Client: Which surface of the target, a DUF91 domain-containing protein, does this antibody Fv cover?

The target sequence is: MSPGKFNYEERHKYPHLIGEDTAVWTRFISKFPDKFDTVDYDVKVGSGSNTESIPDQSSKNYWALLTKKRIDVIAHKNSFVTIIEVKKRASLFTLGQILGYRFLYLREHPELHMVKTLIVCESISQDDRDVLSHHGIDFLIA

The starting Fv is: VH: QITLKESGPTLVKPTQTLTLTCTVSGFSLSKKGLNWIRQPPGKALEWLGVILIKGRTYYNAAFMSRLTITKDNSKNQVVLTMNNMDPVDTATYYCARSNGFSSYRTFAYWGQGTLVTVSS VL: DIQMTQSPSSLSASVGDRVTITCKASQDIDDALAWYQQKPGKAPKLLIYDATTLETGVPDRFSGSGYGTDFTFTISSLQPEDIATYFCQQDYNHPLTFGQGTKLEIK

The two are predicted to dock like this:
């Protein structure tokens, strides 16, 4: 329901995006400047690693944070939420990531009935495009 | 040099409309959103709302019915309008923006604030 | 709305003391917590954001920790210039909400 913490805008750096993924995301924003309004970067989901052996609650919380899964981008437009993975070369590994992230994100956001998914990439093979289509996962080239 | 400065009346009568202007320099309103926050004397800060770079606004629901935030990028100004003022609205009003590293929702740069007193 | 509860409401300590202030959120806010210092008649000053990250120019005697609902702000060795009121703020969801403040005085 709330907007993302960042404006949807070109930046020199984005939290957690590094290397060529930064360039891909910047080109995407430039190419589709009105697609989203706000974003969150580096969104942690899931439980993280087992902390049963850690005696202190503050240390348990910190360790769980360090070991959680990390979504590249959560984008907001009106009431729609889109989970986005950014890659120079998208692959079936990227598909696995986005399917896992959607499951974990929805589990942690029971107020949402659905979230959209999007892979933003510089390239993706035709076979991988076909697999994404079969699973209903959209992609856009940037 | 980033600066923010609130301007407008310091005394307002009950039922009147408050209009405050935040004038900024050292950055562009096309690149950073701006928040309005108030502090009643001796009390906690209250977030009023934000205007984002493309003009989208979000308001605290508690004030939403009487609150409007607008901007003019070319004048480097953001305007707060609050209708139907009441003595409980007496507060220091601030405009604020984030640093370049956090989200827009934390406030590294503040104006000096302007005390608005609502009384007969 | 996410309620932010600070403890204690006021505190007296001596120069050199370790000072700890806590902030509790009414729901899980991940690490979306900031700490501010406010001196009388002045705008708040951002000290810490994202629960643990120091704002540029803030002395390293200030620190923050926590994740989820329980957060701690610490001054490792209190200095005379640290007399102020300290506020936490959640930036997880709108409306953005602030703690009621902790007034810190020097004995």
């Amino acid at each position: 329901m709330s907007p993302g913490k960042f404006n949807y805008e070109e930046r020199h750096k984005y939290p957690h995006l590094i290397g060529e993924d930064t360039a891909v995301w910047t080109r995407f924003i430039s190419k589709f400047p009105d697609k989203f309004d706000t974003v969150d970067y580096d969104v942690k989901v899931g439980s993280g690693s087992n902390t049963e052996s850690i005696p202190d609650q503050s240390s348990k919380n910190y360790w769980a944070l360090l070991t959680k899964k990390r979504i590249d981008v959560i984008a907001h437009k009106n009431s729609f939420v889109t989970i986005i993975e950014v890659k120079k070369r998208a692959s079936l590994f990227t598909l696995g990531q986005i399917l896992g992230y959607r499951f974990l994100y929805l589990r942690e956001h029971p107020e949402l009935h659905m979230v959209k998914t999007l892979i933003v990439c510089e390239s993706i093979s035709q076979d991988d495009r076909d697999v994404l289509s079969h699973h209903g996962i959209d992609f856009l080239i940037a | 040099q980033i600066t923010l400065k609130e301007s407008g009346p310091t005394l307002v009568k009950p039922t009147q409309t408050l209009t405050l202007t935040c004038t900024v320099s050292g950055f562009s309103l096309s690149k950073k959103g701006l928040n309005w926050i108030r502090q009643p004397p001796g009390k906690a800060l209250e977030w009023l709302g934000v205007i984002l770079i493309k003009g989208r606004t979000y308001y605290n629901a508690a004030f939403m019915s009487r609150l409007t935030i607008t901007k003019d990028n070319s004048k480097n100004q953001v305007v707060l309008t609050m209708n139907n003022m009441d003595p409980v609205d007496t507060a220091t009003y601030y405009c604020a923006r984030s640093n370049g590293f956090s989200s827009y929702r934390t406030f590294a740069y503040w104006g000096q604030g302007t005390l608005v007193t609502v009384s007969s | 709305d996410i309620q932010m509860t600070q403890s204690p409401s006021s505190l007296s300590a001596s120069v050199g003391d370790r000072v700890t202030i806590t902030c509790k959120a009414s729901q899980d806010i991940d690490d979306a917590l900031a700490w501010y210092q406010q001196k009388p008649g002045k705008a708040p000053k951002l000290l810490i954001y994202d629960a643990t990250t120091l704002e540029t120019g803030v002395p390293d005697r200030f620190s923050g920790s926590g994740y989820g609902t329980d957060f701690t702000f610490t001054i490792s060795s209190l200095q005379p210039e640290d007399i102020a009121t300290y506020f936490c703020q959640q930036d997880y969801n709108h409306p953005l909400t602030f703690g009621q403040g902790t007034k810190l005085e020097i004995k």

Consultant: Mainly the N-terminal stretch from Ser2 to Arg11, including a short strand at Lys5, Phe6 and Asn7, plus the loop around Pro33 and Asp34. Numbering is sequential along each chain. Binder residues carry VH or VL, and all others are the target's. The structures and binding effects are model predictions, so experiments might show something different.

Client: What does VH Lys54→Met/VH Tyr58→Ile do?

Consultant: It scores below the start, which remains our template, meaning the best design so far. VH Lys54 forms a salt bridge with Asp34 and a hydrogen bond to the Pro33 backbone, while VH Tyr58 rests on Pro3. Methionine cannot supply those polar bonds, but the mutant cannot be placed reliably, so the cause is uncertain.

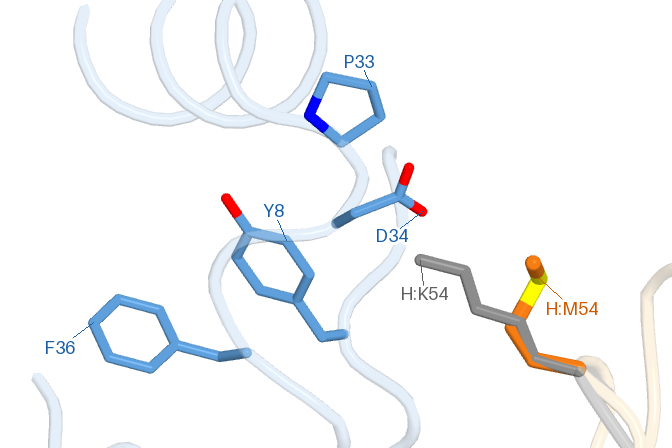
VH Lys54→Met, overlaid on the template's pose near Pro33 and Asp34, with the old side chain gray, the new one orange and target residues blue. Each close-up shows one of several predicted models, with close polar atoms joined by dashes; a bond that most other predictions lack is treated as absent in the text.

Client: And VH Phe101→Tyr/VL Asp91→Asn?

Consultant: Predicted binding is weaker. VH Phe101 only grazes Phe6, whereas VL Asp91 has a salt bridge with Lys5 that neutral asparagine cannot keep. That loss may matter, though the mutant's pose is too uncertain to tell.

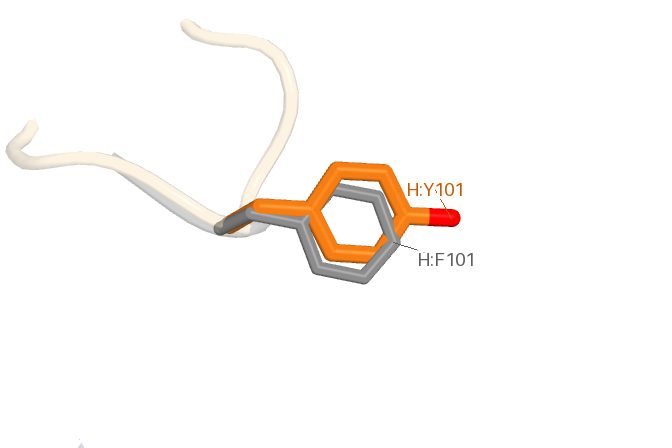
VH Phe101→Tyr, with no target residue near enough to draw.

Client: What about VH Ile53→Thr/VL Ala32→Asp?

Consultant: The calculation favors it, and it becomes the template. VH Thr53 has less contact with Asn7 than isoleucine, but VL Asp32 lies against Lys5 and forms a salt bridge where alanine hardly reaches. The charge pair plausibly drives the gain, although neither replacement is tested alone.

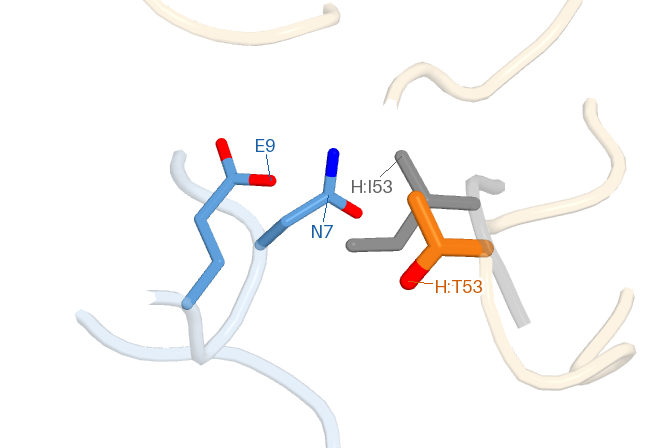
VH Ile53→Thr beside Asn7 and Glu9.

Client: How does VH Gly33→Ser fare?

Consultant: It scores above the template and is kept. Glycine scarcely meets Asn7, while serine hydrogen-bonds to it. A small hydroxyl group seems to suit that polar amide.

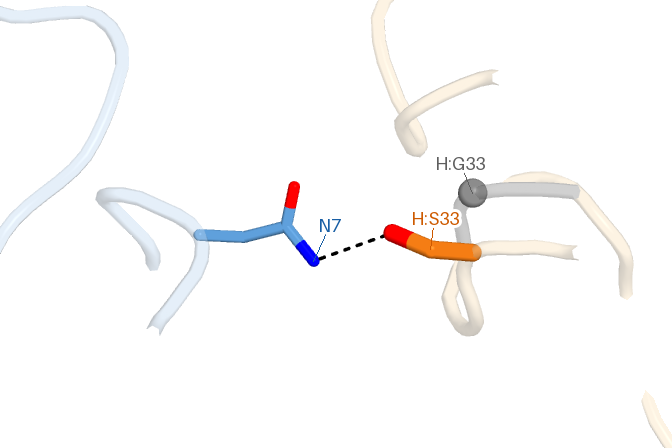
VH Gly33→Ser next to Asn7.

Client: And VH Thr53→Ile/VL Asp91→Gly?

Consultant: Predicted binding is stronger, so both carry forward. In this template VH Thr53 touches and hydrogen-bonds to Asn7; isoleucine trades that bond for packing across Asn7 and Glu9. VL Asp91 now only brushes Lys5, as does glycine, so its charge may be dispensable with VL Asp32 present.

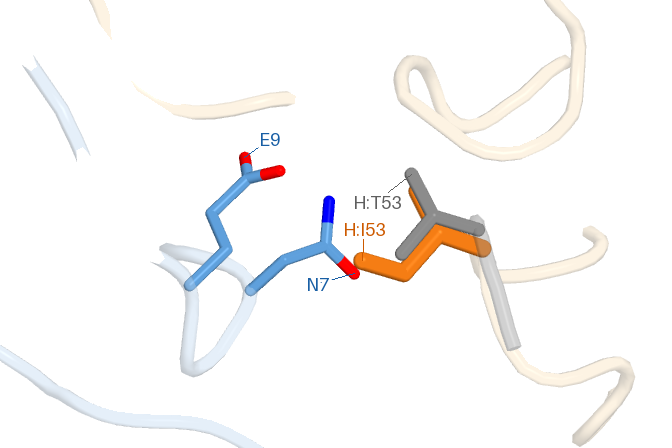
VH Thr53→Ile with Asn7 and Glu9.

Client: What happens with VH Arg56→Leu?

Consultant: This mutant is favored and becomes the template. Arginine's salt bridge with Asp37 gives way to leucine lying against the same residue. Perhaps that bridge does not repay the cost of desolvating and ordering a long, charged side chain.

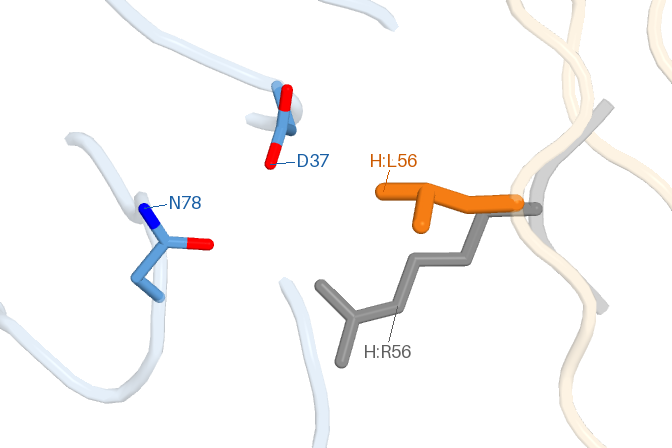
VH Arg56→Leu near Asp37 and Asn78.

Client: How about VL Gly91→Trp/VL Asn93→Thr?

Consultant: It scores about level, and the template stays. Tryptophan makes fuller contact with Lys5, but threonine drops the hydrogen bond to Ser2. Elsewhere, VH Lys54 and VH Ser103 gain bonds to the target backbone, while VH Tyr104 loses its bond to Lys5 and other packing there loosens. The changes appear to cancel.

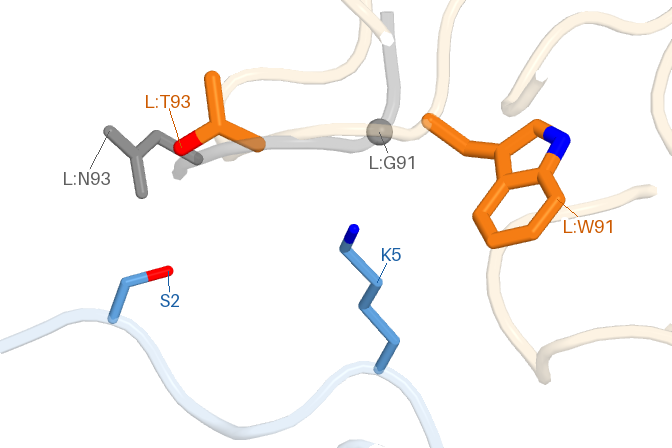
VL Gly91→Trp/VL Asn93→Thr with Ser2 and Lys5.

Client: And VH Ser103→Tyr/VH Arg105→Asp?

Consultant: Predicted binding is far weaker. VH Tyr103 adds contacts with Gly4 and Thr38, but VH Asp105 loses arginine's hold on the Pro3 backbone and Lys5. The pose shifts, breaking hydrogen bonds from VH Gly100 to Arg11 and from VH Tyr104 to Gly4 and Lys5. Both added bulk and the missing arginine could contribute.

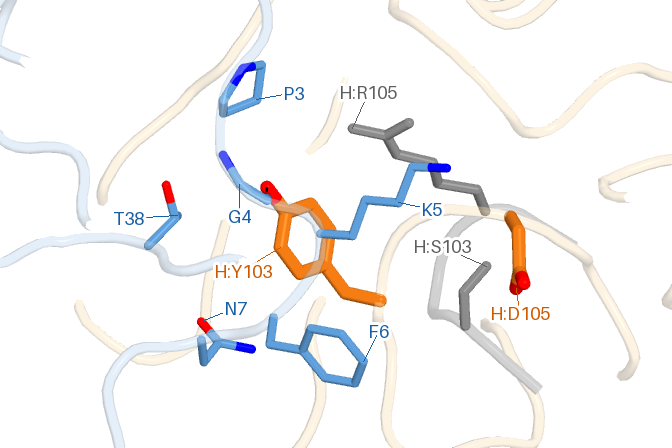
VH Ser103→Tyr/VH Arg105→Asp near Pro3 through Asn7 and Thr38, with the old binder overlaid on the new pose.

Client: What does VH Leu56→Arg/VH Phe101→Tyr give?

Consultant: The calculation disfavors it. Arginine only skims Asp37 and Asn78, losing leucine's packing without recovering a salt bridge. VH Tyr101 keeps the backbone bond that phenylalanine now makes to Arg11, but VH Tyr104 loses its bond to Gly4. This fits the earlier preference for leucine, though the tyrosine may share the cost.

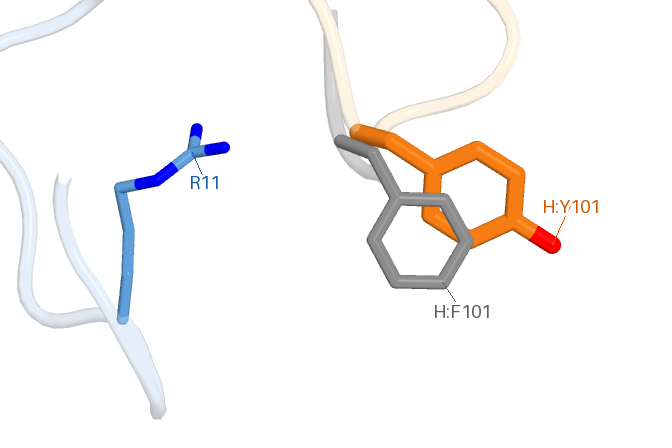
VH Phe101→Tyr beside Arg11.

Client: And VH Ser103→Met/VH Tyr104→Asn?

Consultant: It scores below the template. Methionine sits against Lys5 and Phe6 as serine does. Asparagine retains the backbone pairing with Lys5 but loses tyrosine's bond to Gly4 and its packing from Gly4 through Phe6. Contacts with Asn7, Glu9 and Arg11 also drop away. The missing ring is a plausible contributor.

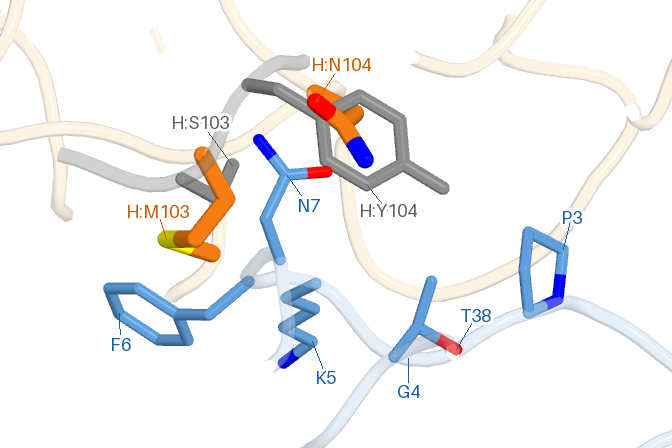
VH Ser103→Met/VH Tyr104→Asn with Pro3 through Asn7 and Thr38.

Client: What about VH Ser103→Phe alone?

Consultant: That is strongly disfavored. Phenylalanine still meets Lys5 and Phe6, and VH Ser102 gains a bond to Arg11, but VH Gly100 loses its own and VH Ile53 leaves Glu9. A bulky ring here probably disturbs how the loop sits.

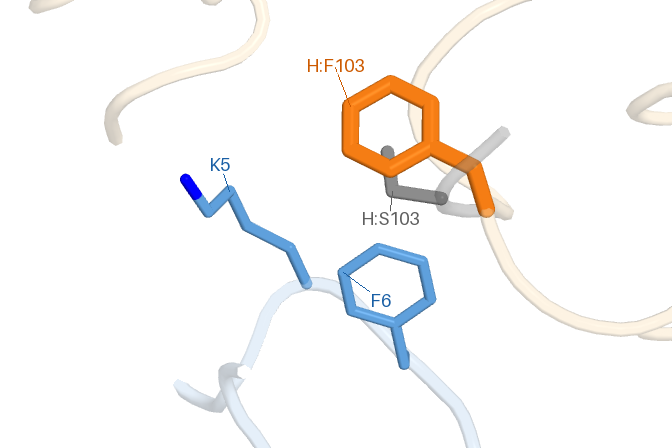
VH Ser103→Phe beside Lys5 and Phe6.

Client: How does VH Ser33→Gly/VL Asn93→Asp compare?

Consultant: Its predicted binding is weaker. VL Asp93 preserves the hydrogen bond to Ser2, whereas VH Gly33 gives up the one to Asn7. That agrees with serine's earlier gain on its own, though the new charge could also matter.

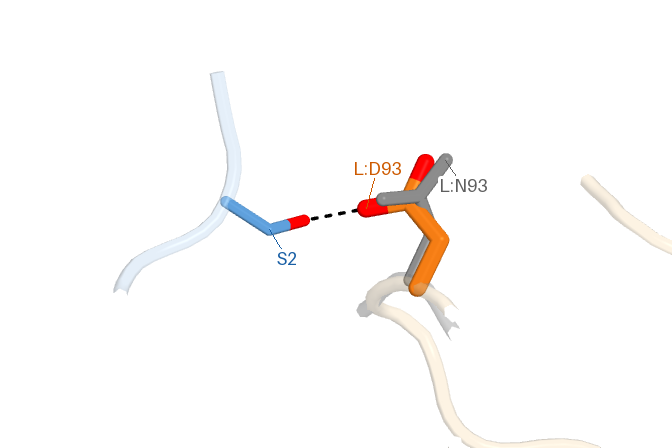
VL Asn93→Asp next to Ser2.

Client: And VH Arg105→Tyr?

Consultant: It scores far below the template. Tyrosine still lies against Lys5, but the hydrogen bond to the Pro3 backbone disappears, and new contact between VH Tyr104 and Asn7 does not compensate. Arginine's long reach as a hydrogen-bond donor seems important.

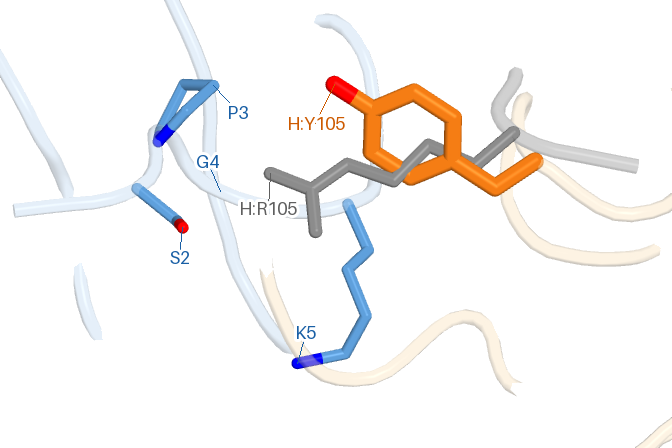
VH Arg105→Tyr with Ser2 through Lys5.

Client: What does VH Ser98→Asp change?

Consultant: Predicted binding is essentially unchanged, so the template stays. Neither residue has lasting contact with the target. The VH Ile53 backbone gains a bond to Asn7, without evident benefit.

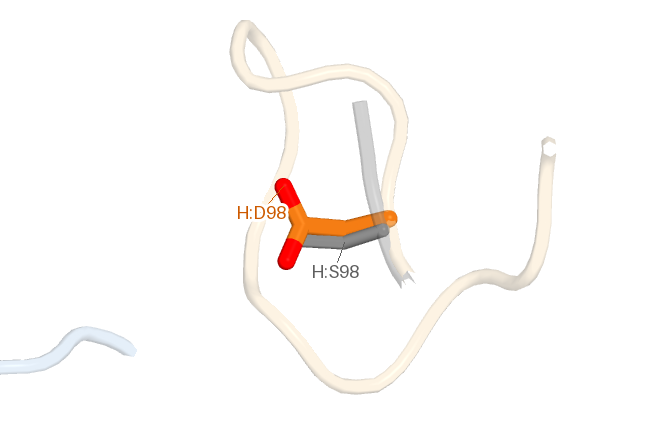
VH Ser98→Asp, with no target residue close enough to show.

Client: How about VH Tyr104→Lys/VL Gly91→Leu?

Consultant: The calculation strongly disfavors it. Lysine keeps most of tyrosine's contacts except the packing on Gly4, and leucine, like glycine, hardly reaches Lys5. However, VH Arg105 now sits near the like charge of Lys5, and contacts with Phe6, Glu9 and Arg11 are lost elsewhere. Crowded positive charge may be part of the cost.

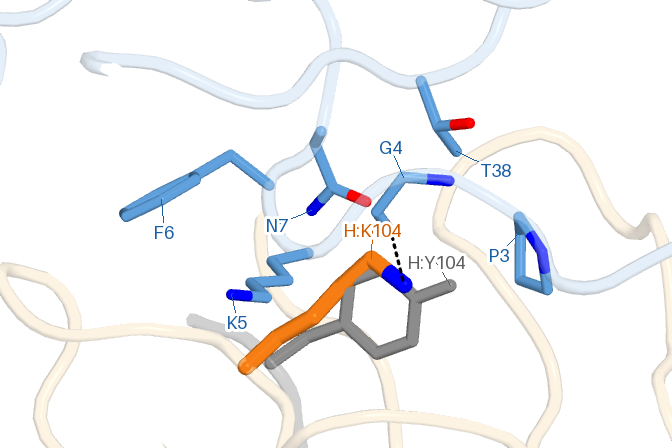
VH Tyr104→Lys near Pro3 through Asn7 and Thr38.

Client: And VH Tyr58→Phe/VH Gly100→Glu?

Consultant: This one roughly ties with the template and is not adopted. Phenylalanine covers Pro3 as tyrosine does, suggesting the hydroxyl is unnecessary. VH Glu100 keeps the bond to Arg11, which uses the binder's backbone and so need not depend on the side chain.

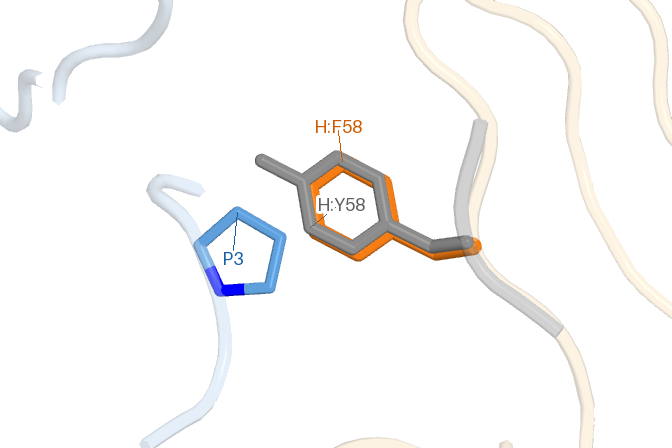
VH Tyr58→Phe beside Pro3.

Client: What about VH Leu52→Asn/VH Tyr104→Ser?

Consultant: Predicted binding is much weaker. Either residue at VH position 52 only brushes Asn7 and Thr38. VH Ser104 hydrogen-bonds to the Lys5 backbone but loses the bond to Gly4 and all of tyrosine's packing. That again points to the ring, without isolating it.

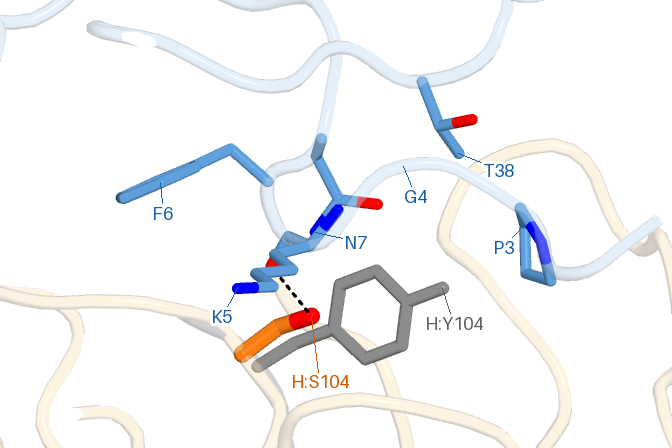
VH Tyr104→Ser with Pro3 through Asn7 and Thr38.

Client: Which design comes out best overall?

Consultant: The template carrying VH Gly33→Ser/VH Arg56→Leu/VL Ala32→Asp/VL Asp91→Gly, with VH Ile53 as in the start. It scores far above the start, and its interface is predicted with confidence.

Its sequence is: VH: QITLKESGPTLVKPTQTLTLTCTVSGFSLSKKSLNWIRQPPGKALEWLGVILIKGLTYYNAAFMSRLTITKDNSKNQVVLTMNNMDPVDTATYYCARSNGFSSYRTFAYWGQGTLVTVSS VL: DIQMTQSPSSLSASVGDRVTITCKASQDIDDDLAWYQQKPGKAPKLLIYDATTLETGVPDRFSGSGYGTDFTFTISSLQPEDIATYFCQQGYNHPLTFGQGTKLEIK

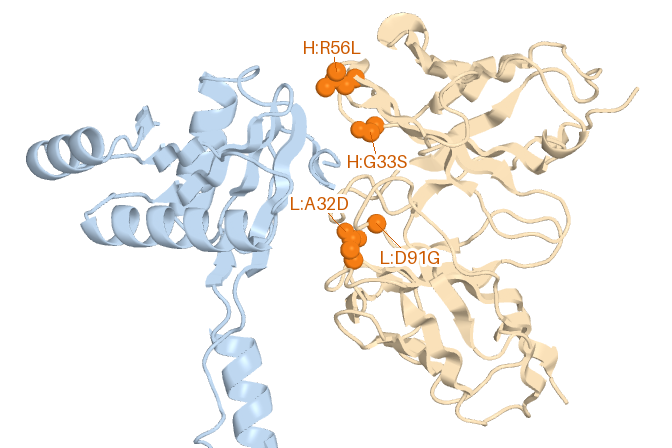
The whole final complex, with the target pale blue, the binder pale orange and side chains that differ from the start as orange spheres.

Client: So what does this target want from a binder?

Consultant: The predictions favor a close grip on the stretch from Pro3 to Phe6, with a small VH Ser103, an aromatic VH Tyr104 pairing with the strand, and VH Arg105 bonding to the Pro3 backbone. Around that core, they favor a small hydrogen-bonding side chain at VH position 33 for Asn7 and leucine at VH position 56 against Asp37. An acidic VL Asp32 for Lys5 and a hydrophobic VH Ile53 across Asn7 and Glu9 also fit, though their support, like that for VH Tyr104, comes from paired replacements.

The favored design also keeps a positive VH Lys54 for Asp34, a ring at VH position 58 on Pro3, hydrogen bonds from VL Asn93 and VL His94 to Ser2, and backbone bonds from VH Gly100 and VH Phe101 to Arg11. The predictions argue against bulk at VH position 103, losing the VH Tyr104 ring or VH Arg105, and possibly adding positive charge beside Lys5.